Reading a minibinder's interface with a PTS EIIB type-2 domain-containing protein

The starting design is a helical minibinder of 91 residues that rests its third and fourth helices against the target, a PTS EIIB type-2 domain-containing protein. All structures and outcomes here are computed, and none has been checked by experiment.

Target sequence: MKILAVCGFGVGSSMVLKMSIDKVVKELGVKATVENTDLSTAKATQADVYFTSNELLPELKASVTSPVYPIKKYMDTEEVKQQLETFLAEKGV

Starting binder sequence: SVRDEVREAIEEVKRRSRRQRRRASGEDARLYREIVDLLDELAEKIKGWSEEDAFKILLTFLRHFLRYVETGDIEMVRGFSRSLEVVFLNQ

The two are predicted to dock like this:
């Protein structure tokens, strides 16, 4: 499973989001590759699920076919966990 | 402790930013000044933190930030400075 952390604030912010996702993936025992990138690269990159800000959500969602979820607080691993669990439940995993 | 490592990292990024500021001019010098001010604010804000995972994330962020400040990669420094403000200070 490939997870993409997408942010427009700058390289440092997508890295923080990636680190939060990595912690949740490890906690849940999910086998996933987590990568961070910017919006323009994300639009051209296939992933199983995308996590991004509320600001980028509409543009990214319009450009990709896989689910896109918003994260308000990138350091909030409980928020990230809730969104990932929602994705996994919808996928039937 | 990870709290001590974060405090040390904050001070190291501040020291290197002050050095870079003396070598810079215009907008770059202002950026390094702002970074020192943001890090002072961060040092105060983390006094209320209790979660070890938050400190670990911040430590990793600061270590990457330090590398870019040390090399003077101004575009990466600007990106990390904005991320510091938005992710760690305004949440």
């Amino acid at each position: 499973m490939k997870i993409l952390a997408v942010c427009g604030f700058g390289v440092g912010s997508s890295m923080v989001l990636k680190m939060s996702i990595d912690k949740v993936v490890k906690e849940l025992g999910v086998k996933a590759t987590v990568e961070n990138t910017d919006l323009s690269t994300a639009k051209a990159t296939q992933a199983d699920v995308y996590f991004t800000s509320n600001e980028l959500l509409p543009e990214l969602k319009a450009s990709v076919t896989s689910p896109v979820y918003p994260i308000k607080k990138y350091m909030d691993t409980e928020e990230v966990k809730q969104q990932l669990e929602t994705f996994l439940a919808e996928k039937g995993v | 402790s990870v709290r001590d490592e974060v405090r040390e990292a904050i001070e190291e990024v501040k020291r290197r930013s002050r050095r870079q500021r003396r070598r810079a001019s215009g907008e770059d010098a202002r950026l390094y000044r702002e970074i020192v001010d943001l890090l002072d604010e961060l040092a105060e804000k983390i006094k209320g933190w209790s979660e070890e995972d938050a400190f670990k994330i911040l430590l990793t962020f600061l270590r990457h930030f330090l590398r870019y400040v040390e090399t003077g990669d101004i575009e990466m420094v600007r990106g990390f400075s904005r991320s510091l403000e938005v992710v760690f200070l305004n949440q």

Binder helix 3 lies along a target helix, from Gly12 to Lys23. Helix 4 covers the start of that target helix and the neighbouring loop, which holds Phe9 and Val11, then reaches a second target loop around Tyr74 and Met75. Every substitution is made in the binder, and each mutant is compared with the parent sequence, the best design up to that point.

What happens with three new tyrosines, F61Y, S83Y and Q91Y? Binder Phe61 rests on target Gly12, Met15 and Val16. Binder Ser83 touches target Gly12 and hydrogen-bonds to the Ser13 backbone, while the binder's terminal Gln91 meets target Lys73.

Result: The mutant is far less likely to bind, by the model, and has no reliable placement on the target. Tyrosine may crowd position 61 or 83, but the three effects cannot be separated.

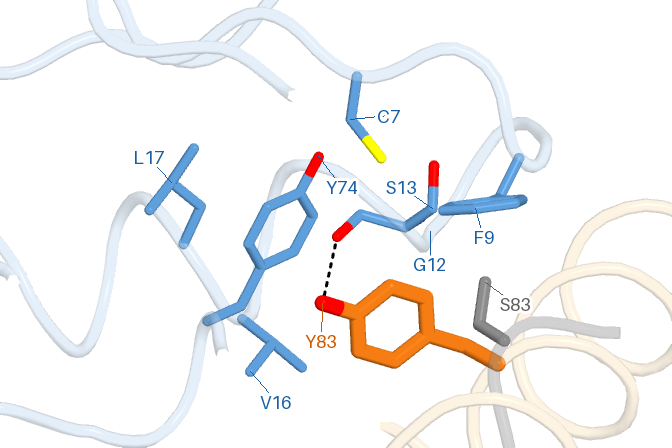
S83Y near target Phe9, Gly12 and Ser13, with the old side chain gray, the new one orange and target residues blue. Here and below, any dashes link polar atoms that lie close in one sampled model; the text follows the consensus of the predictions, so the two can differ.

How does F61Y fare alongside K56R and F88R? Binder Lys56 has no lasting target contact, Phe61 sits on the target helix, and binder Phe88 lies against target Val16 and Met75.

Result: The combination is predicted to weaken binding greatly, and no dependable complex emerges. Arginine's charge may suit the nonpolar patch at 88 poorly, and the added hydroxyl at 61 remains a suspect.

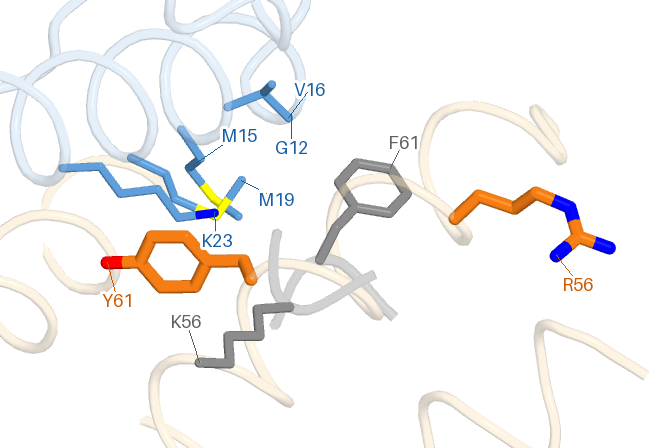
F61Y and K56R with target Gly12, Met15, Val16, Met19 and Lys23.

What does Q91Y do alone, replacing the glutamine that leans on target Lys73?

Result: Predicted binding is essentially unchanged, and the parent sequence stays. The tyrosine touches target Met75 instead, apparently an even trade. This suggests that the triple tyrosine mutant suffered mainly from F61Y, S83Y or both.

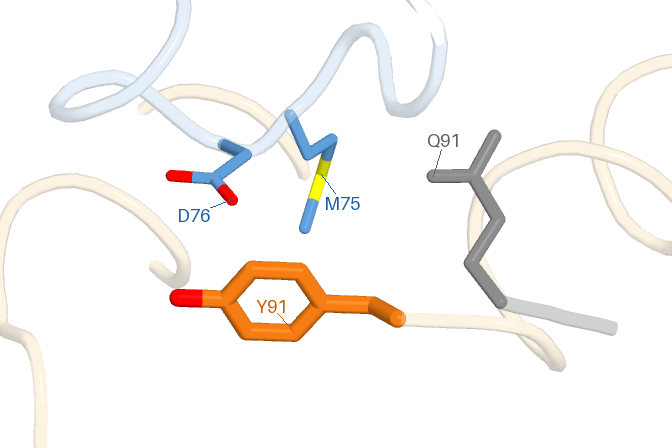
Q91Y near target Met75 and Asp76, with the old binder laid onto the new pose.

What follows from R16Q with H64F? Binder Arg16, in helix 1, makes no regular contact with the target, while His64, in helix 3, lies against target Met15.

Result: The modelled interaction gets much stronger, and both substitutions enter the parent sequence. Binder Phe64 keeps the contact with target Met15, binder Gln16 stays uninvolved, and Gln91 now also touches target Tyr74. A nonpolar ring plausibly suits methionine better than polar histidine does, although H64F is not tested alone.

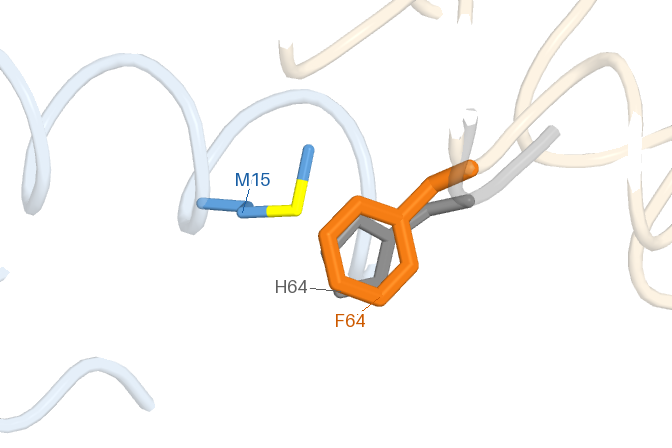
H64F beside target Met15.

How does this parent sequence respond to M76Y with Q91Y? Binder Met76, in helix 4, touches target Val11. Binder Gln91 now hydrogen-bonds to the backbone of target Lys72 and Tyr74, besides resting on Lys73 and Tyr74.

Result: This mutant comes out far behind in the prediction, with no trustworthy pose. A rigid ring may not fit where flexible methionine does. Q91Y may also cost more than before, since the glutamine now has hydrogen bonds to lose.

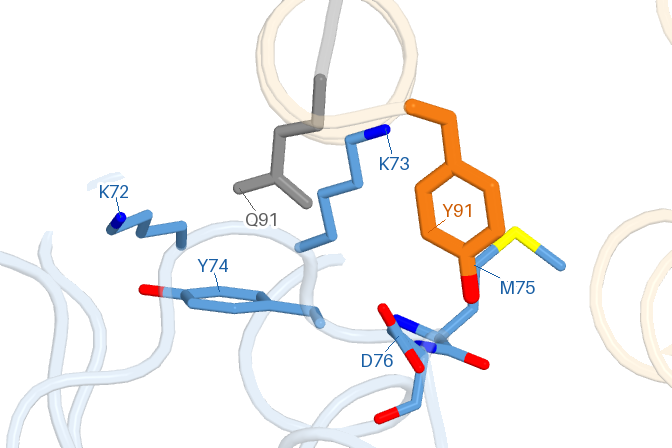
Q91Y near target Lys72, Lys73 and Tyr74, with the mutant laid onto the earlier design's pose.

What is the effect of V87A? Binder Val87, in helix 4, sits among target Ser13, Val16 and Tyr74.

Result: This single substitution is expected to hurt badly, and the model can no longer place the binder with confidence. Valine spans the space between the target's helix and its Tyr74 loop, so the smaller alanine probably leaves a gap.

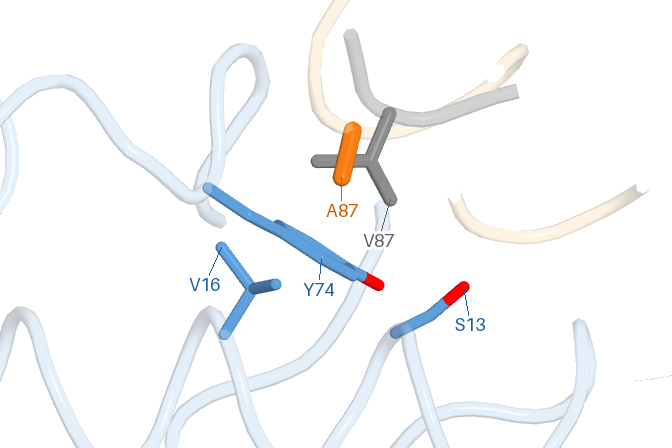
V87A among target Ser13, Val16 and Tyr74.

What about I57F, V86L and Q91H together? In the parent sequence, binder Ile57 touches target Met19, binder Val86 touches target Phe9, and Gln91 holds the backbone of target Lys72 and Tyr74.

Result: By the model, binding becomes far less likely, and no clear arrangement is found. Phenylalanine could be too bulky between the helices, or histidine could miss glutamine's hydrogen bonds. The part played by leucine at 86 is unknown.

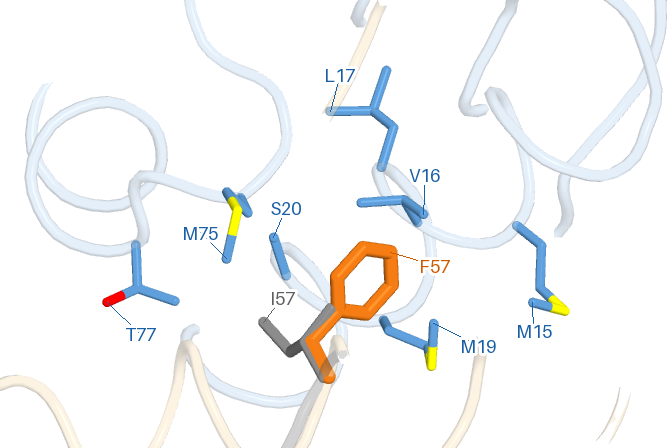
I57F near target Val16, Met19 and Ser20, with the mutant laid onto the earlier design's pose.

How does F61V compare? It puts a small, branched side chain in place of the helix 3 ring that covers target Gly12, Met15 and Val16.

Result: The modelled interaction gets much weaker, leaving the pose uncertain. Glycine has no side chain, so target Gly12 probably offers a hollow that phenylalanine fills and valine cannot reach. Being hydrophobic does not appear to be enough here.

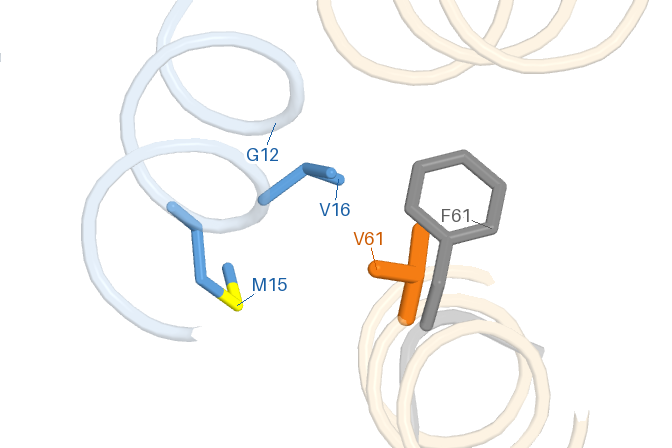
F61V facing target Gly12, Met15 and Val16.

Where do T60F and S83N lead? Binder Thr60 lies on target Met19, and binder Ser83 sits against target Gly12 and Ser13, hydrogen-bonding to the latter's backbone.

Result: The pair is predicted to weaken binding sharply, and the binder finds no convincing position. Both side chains grow, and either could be responsible. Asparagine can form hydrogen bonds, but it may be too long for a site so close to the target backbone.

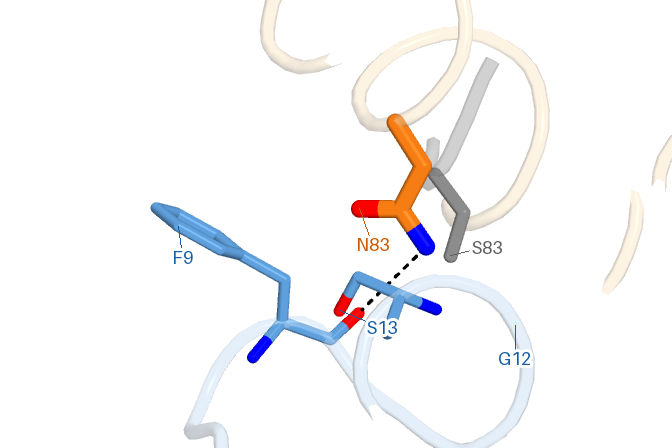
S83N beside target Phe9, Gly12 and Ser13.

What do D53N and I57L do in helix 3? Binder Asp53 forms a salt bridge with target Lys23, and binder Ile57 contacts target Met19.

Result: The mutant falls far behind in the prediction. Binder Asn53 still touches target Lys23 but loses the salt bridge, while Leu57 reaches target Met75 as well as Met19. The missing charge pair is a plausible cause, though leucine's different branching may also matter.

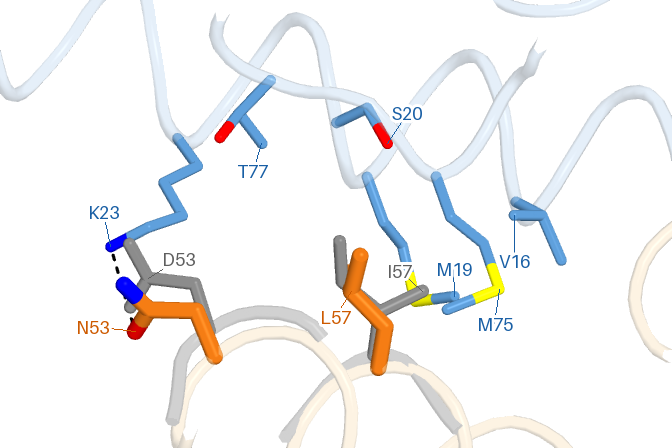
I57L and D53N with target Met19, Lys23 and Met75.

What happens with V86F, at the helix 4 valine that touches target Phe9?

Result: The substitution is predicted to strengthen binding and joins the parent sequence. Binder Phe86 contacts target Cys7, Phe9 and Tyr74, and binder Ser83 gains a hydrogen bond to the backbone of target Phe9. The larger ring seems to link aromatic residues from two target loops, which may also seat helix 4 more snugly.

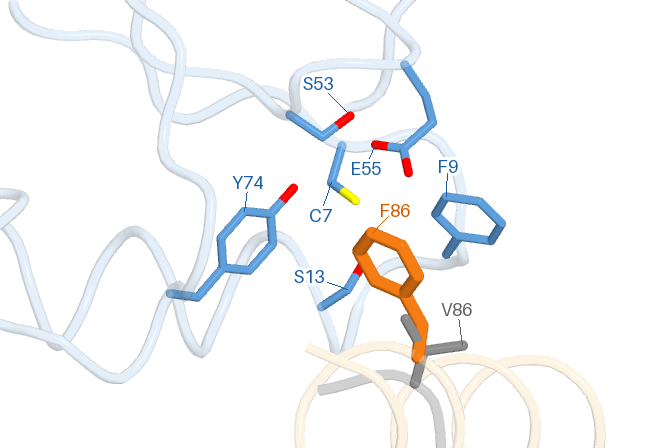
V86F among target Cys7, Phe9 and Tyr74.

How do three charge reversals, E41R, E44R and K56E, play out? Binder Glu41 and Glu44 are in helix 2, Lys56 is in helix 3, and none touches the target consistently.

Result: This mutant comes out ahead in the prediction, and all three substitutions are carried forward. Binder Glu56 forms a salt bridge with target Lys23, and binder Ile57 regains contact with that lysine. The new charge pair is the likeliest explanation, since neither arginine engages the target, but K56E is not tested separately.

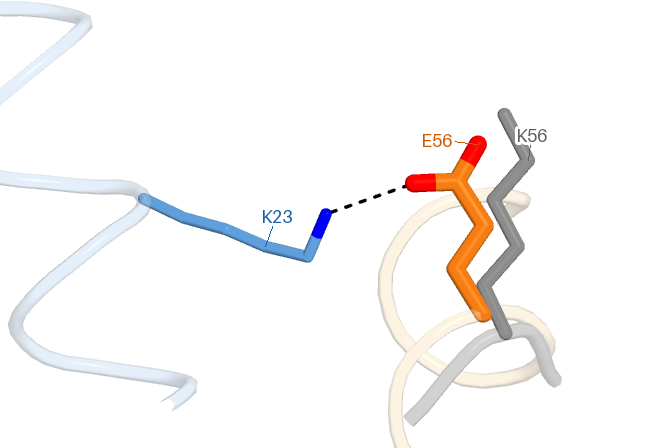
K56E beside target Lys23.

What comes of E56D with V87M? Binder Glu56 pairs with target Lys23, and binder Val87 nestles against target Ser13, Val16 and Tyr74.

Result: Together they are expected to hurt severely, and the complex has no well-defined pose. Aspartate may be too short to reach the lysine, or methionine too long for valine's space. Taken with V87A, this is consistent with a narrow size preference at 87, without proving one.

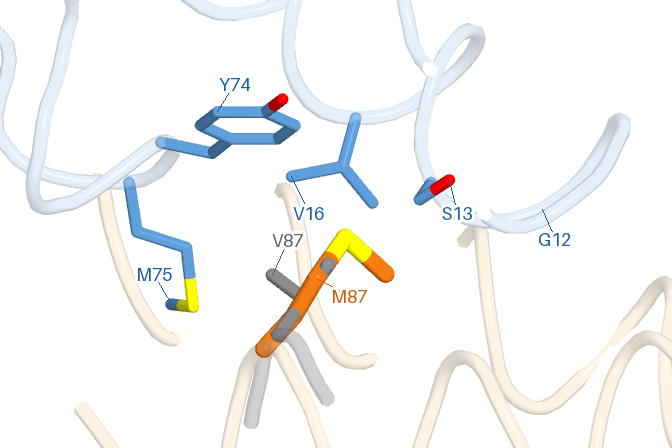
V87M near target Ser13, Val16 and Tyr74.

What if W49A, A54I and F88E are combined? Binder Trp49, in a loop, rests on target Met75, which binder Ala54 only grazes. Binder Phe88 covers target Val16 and Met75.

Result: The model rates this mutant much less likely to bind and cannot settle on a placement. Removing two aromatic side chains and putting a charge beside nonpolar residues probably dismantles the packing around target Met75, though the blame cannot be divided among the three.

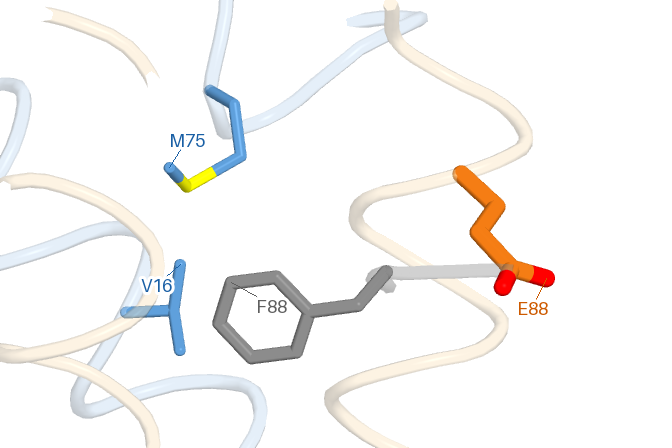
F88E near target Val16 and Met75, with the mutant laid onto the earlier design's pose.

How does Q91D fare? Binder Gln91 lies against target Lys73 and Tyr74 and hydrogen-bonds to the backbone of target Lys72 and Tyr74.

Result: The modelled interaction gets far weaker. Binder Asp91 forms a salt bridge with target Lys73, but the backbone hydrogen bonds disappear. Aspartate is shorter and lacks glutamine's amide donor, and a charge pair at the end of the chain apparently cannot make up for that.

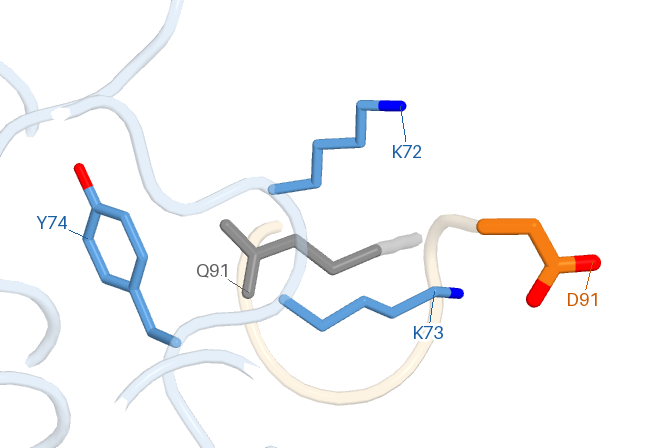
Q91D with target Lys72, Lys73 and Tyr74.

What do A54S and G79Y change? Binder Ala54 brushes target Met75, and binder Gly79, in helix 4, just reaches target Gly10, Val11 and Gly12.

Result: The mutant comes out behind in the prediction, so the parent sequence stays. Binder Ser54 still only brushes target Met75, and Tyr79 makes glancing contact with target Phe9. These faint contacts do not explain the loss.

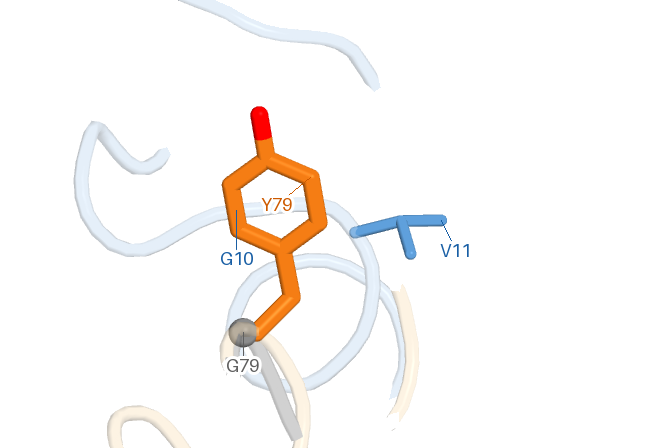
G79Y beside target Gly10 and Val11.

The best design overall carries R16Q, E41R, E44R, K56E, H64F and V86F. By the model, it is far more likely to bind than the starting design, and its interface is predicted with confidence.

Final binder sequence: SVRDEVREAIEEVKRQSRRQRRRASGEDARLYREIVDLLDRLARKIKGWSEEDAFEILLTFLRFFLRYVETGDIEMVRGFSRSLEFVFLNQ

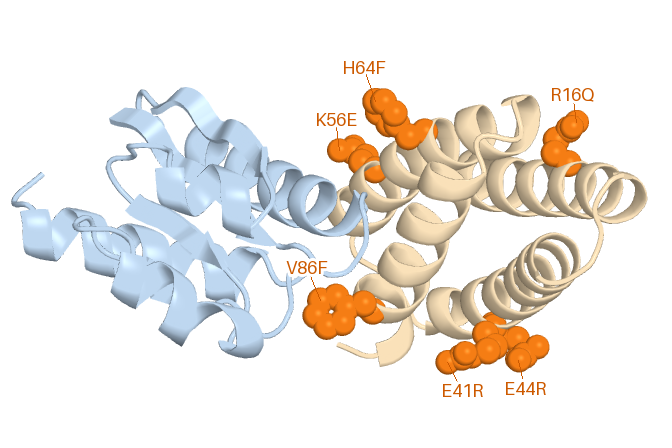
The whole final complex, with the target pale blue, the binder pale orange and side chains that differ from the start as orange spheres.

Against this target, the predictions favor a closely fitted hydrophobic face. Binder Phe61 covers the surface around target Gly12, Phe64 lies on target Met15, and Phe86 meets target Phe9 and Tyr74. Valine at 87 fits between target Val16 and Tyr74. Binder Ile57 and Thr60 cover target Met19, Met76 and Phe80 cover target Val11, and Trp49 and Phe88 flank target Met75, although none of these six is tested alone.

Around that face, the predictions favor specific polar partners: a small serine at 83 bonding to the target backbone from Phe9 to Ser13, acidic side chains at 53 and 56 for target Lys23, and glutamine at 91 for the backbone of target Lys72 and Tyr74. They argue most directly against shrinking 61 or 87 and against aspartate at 91. With less certainty, because those substitutions come in groups, they also discourage extra bulk at 79 or 83, a charge at 88, and losing the charge at 53.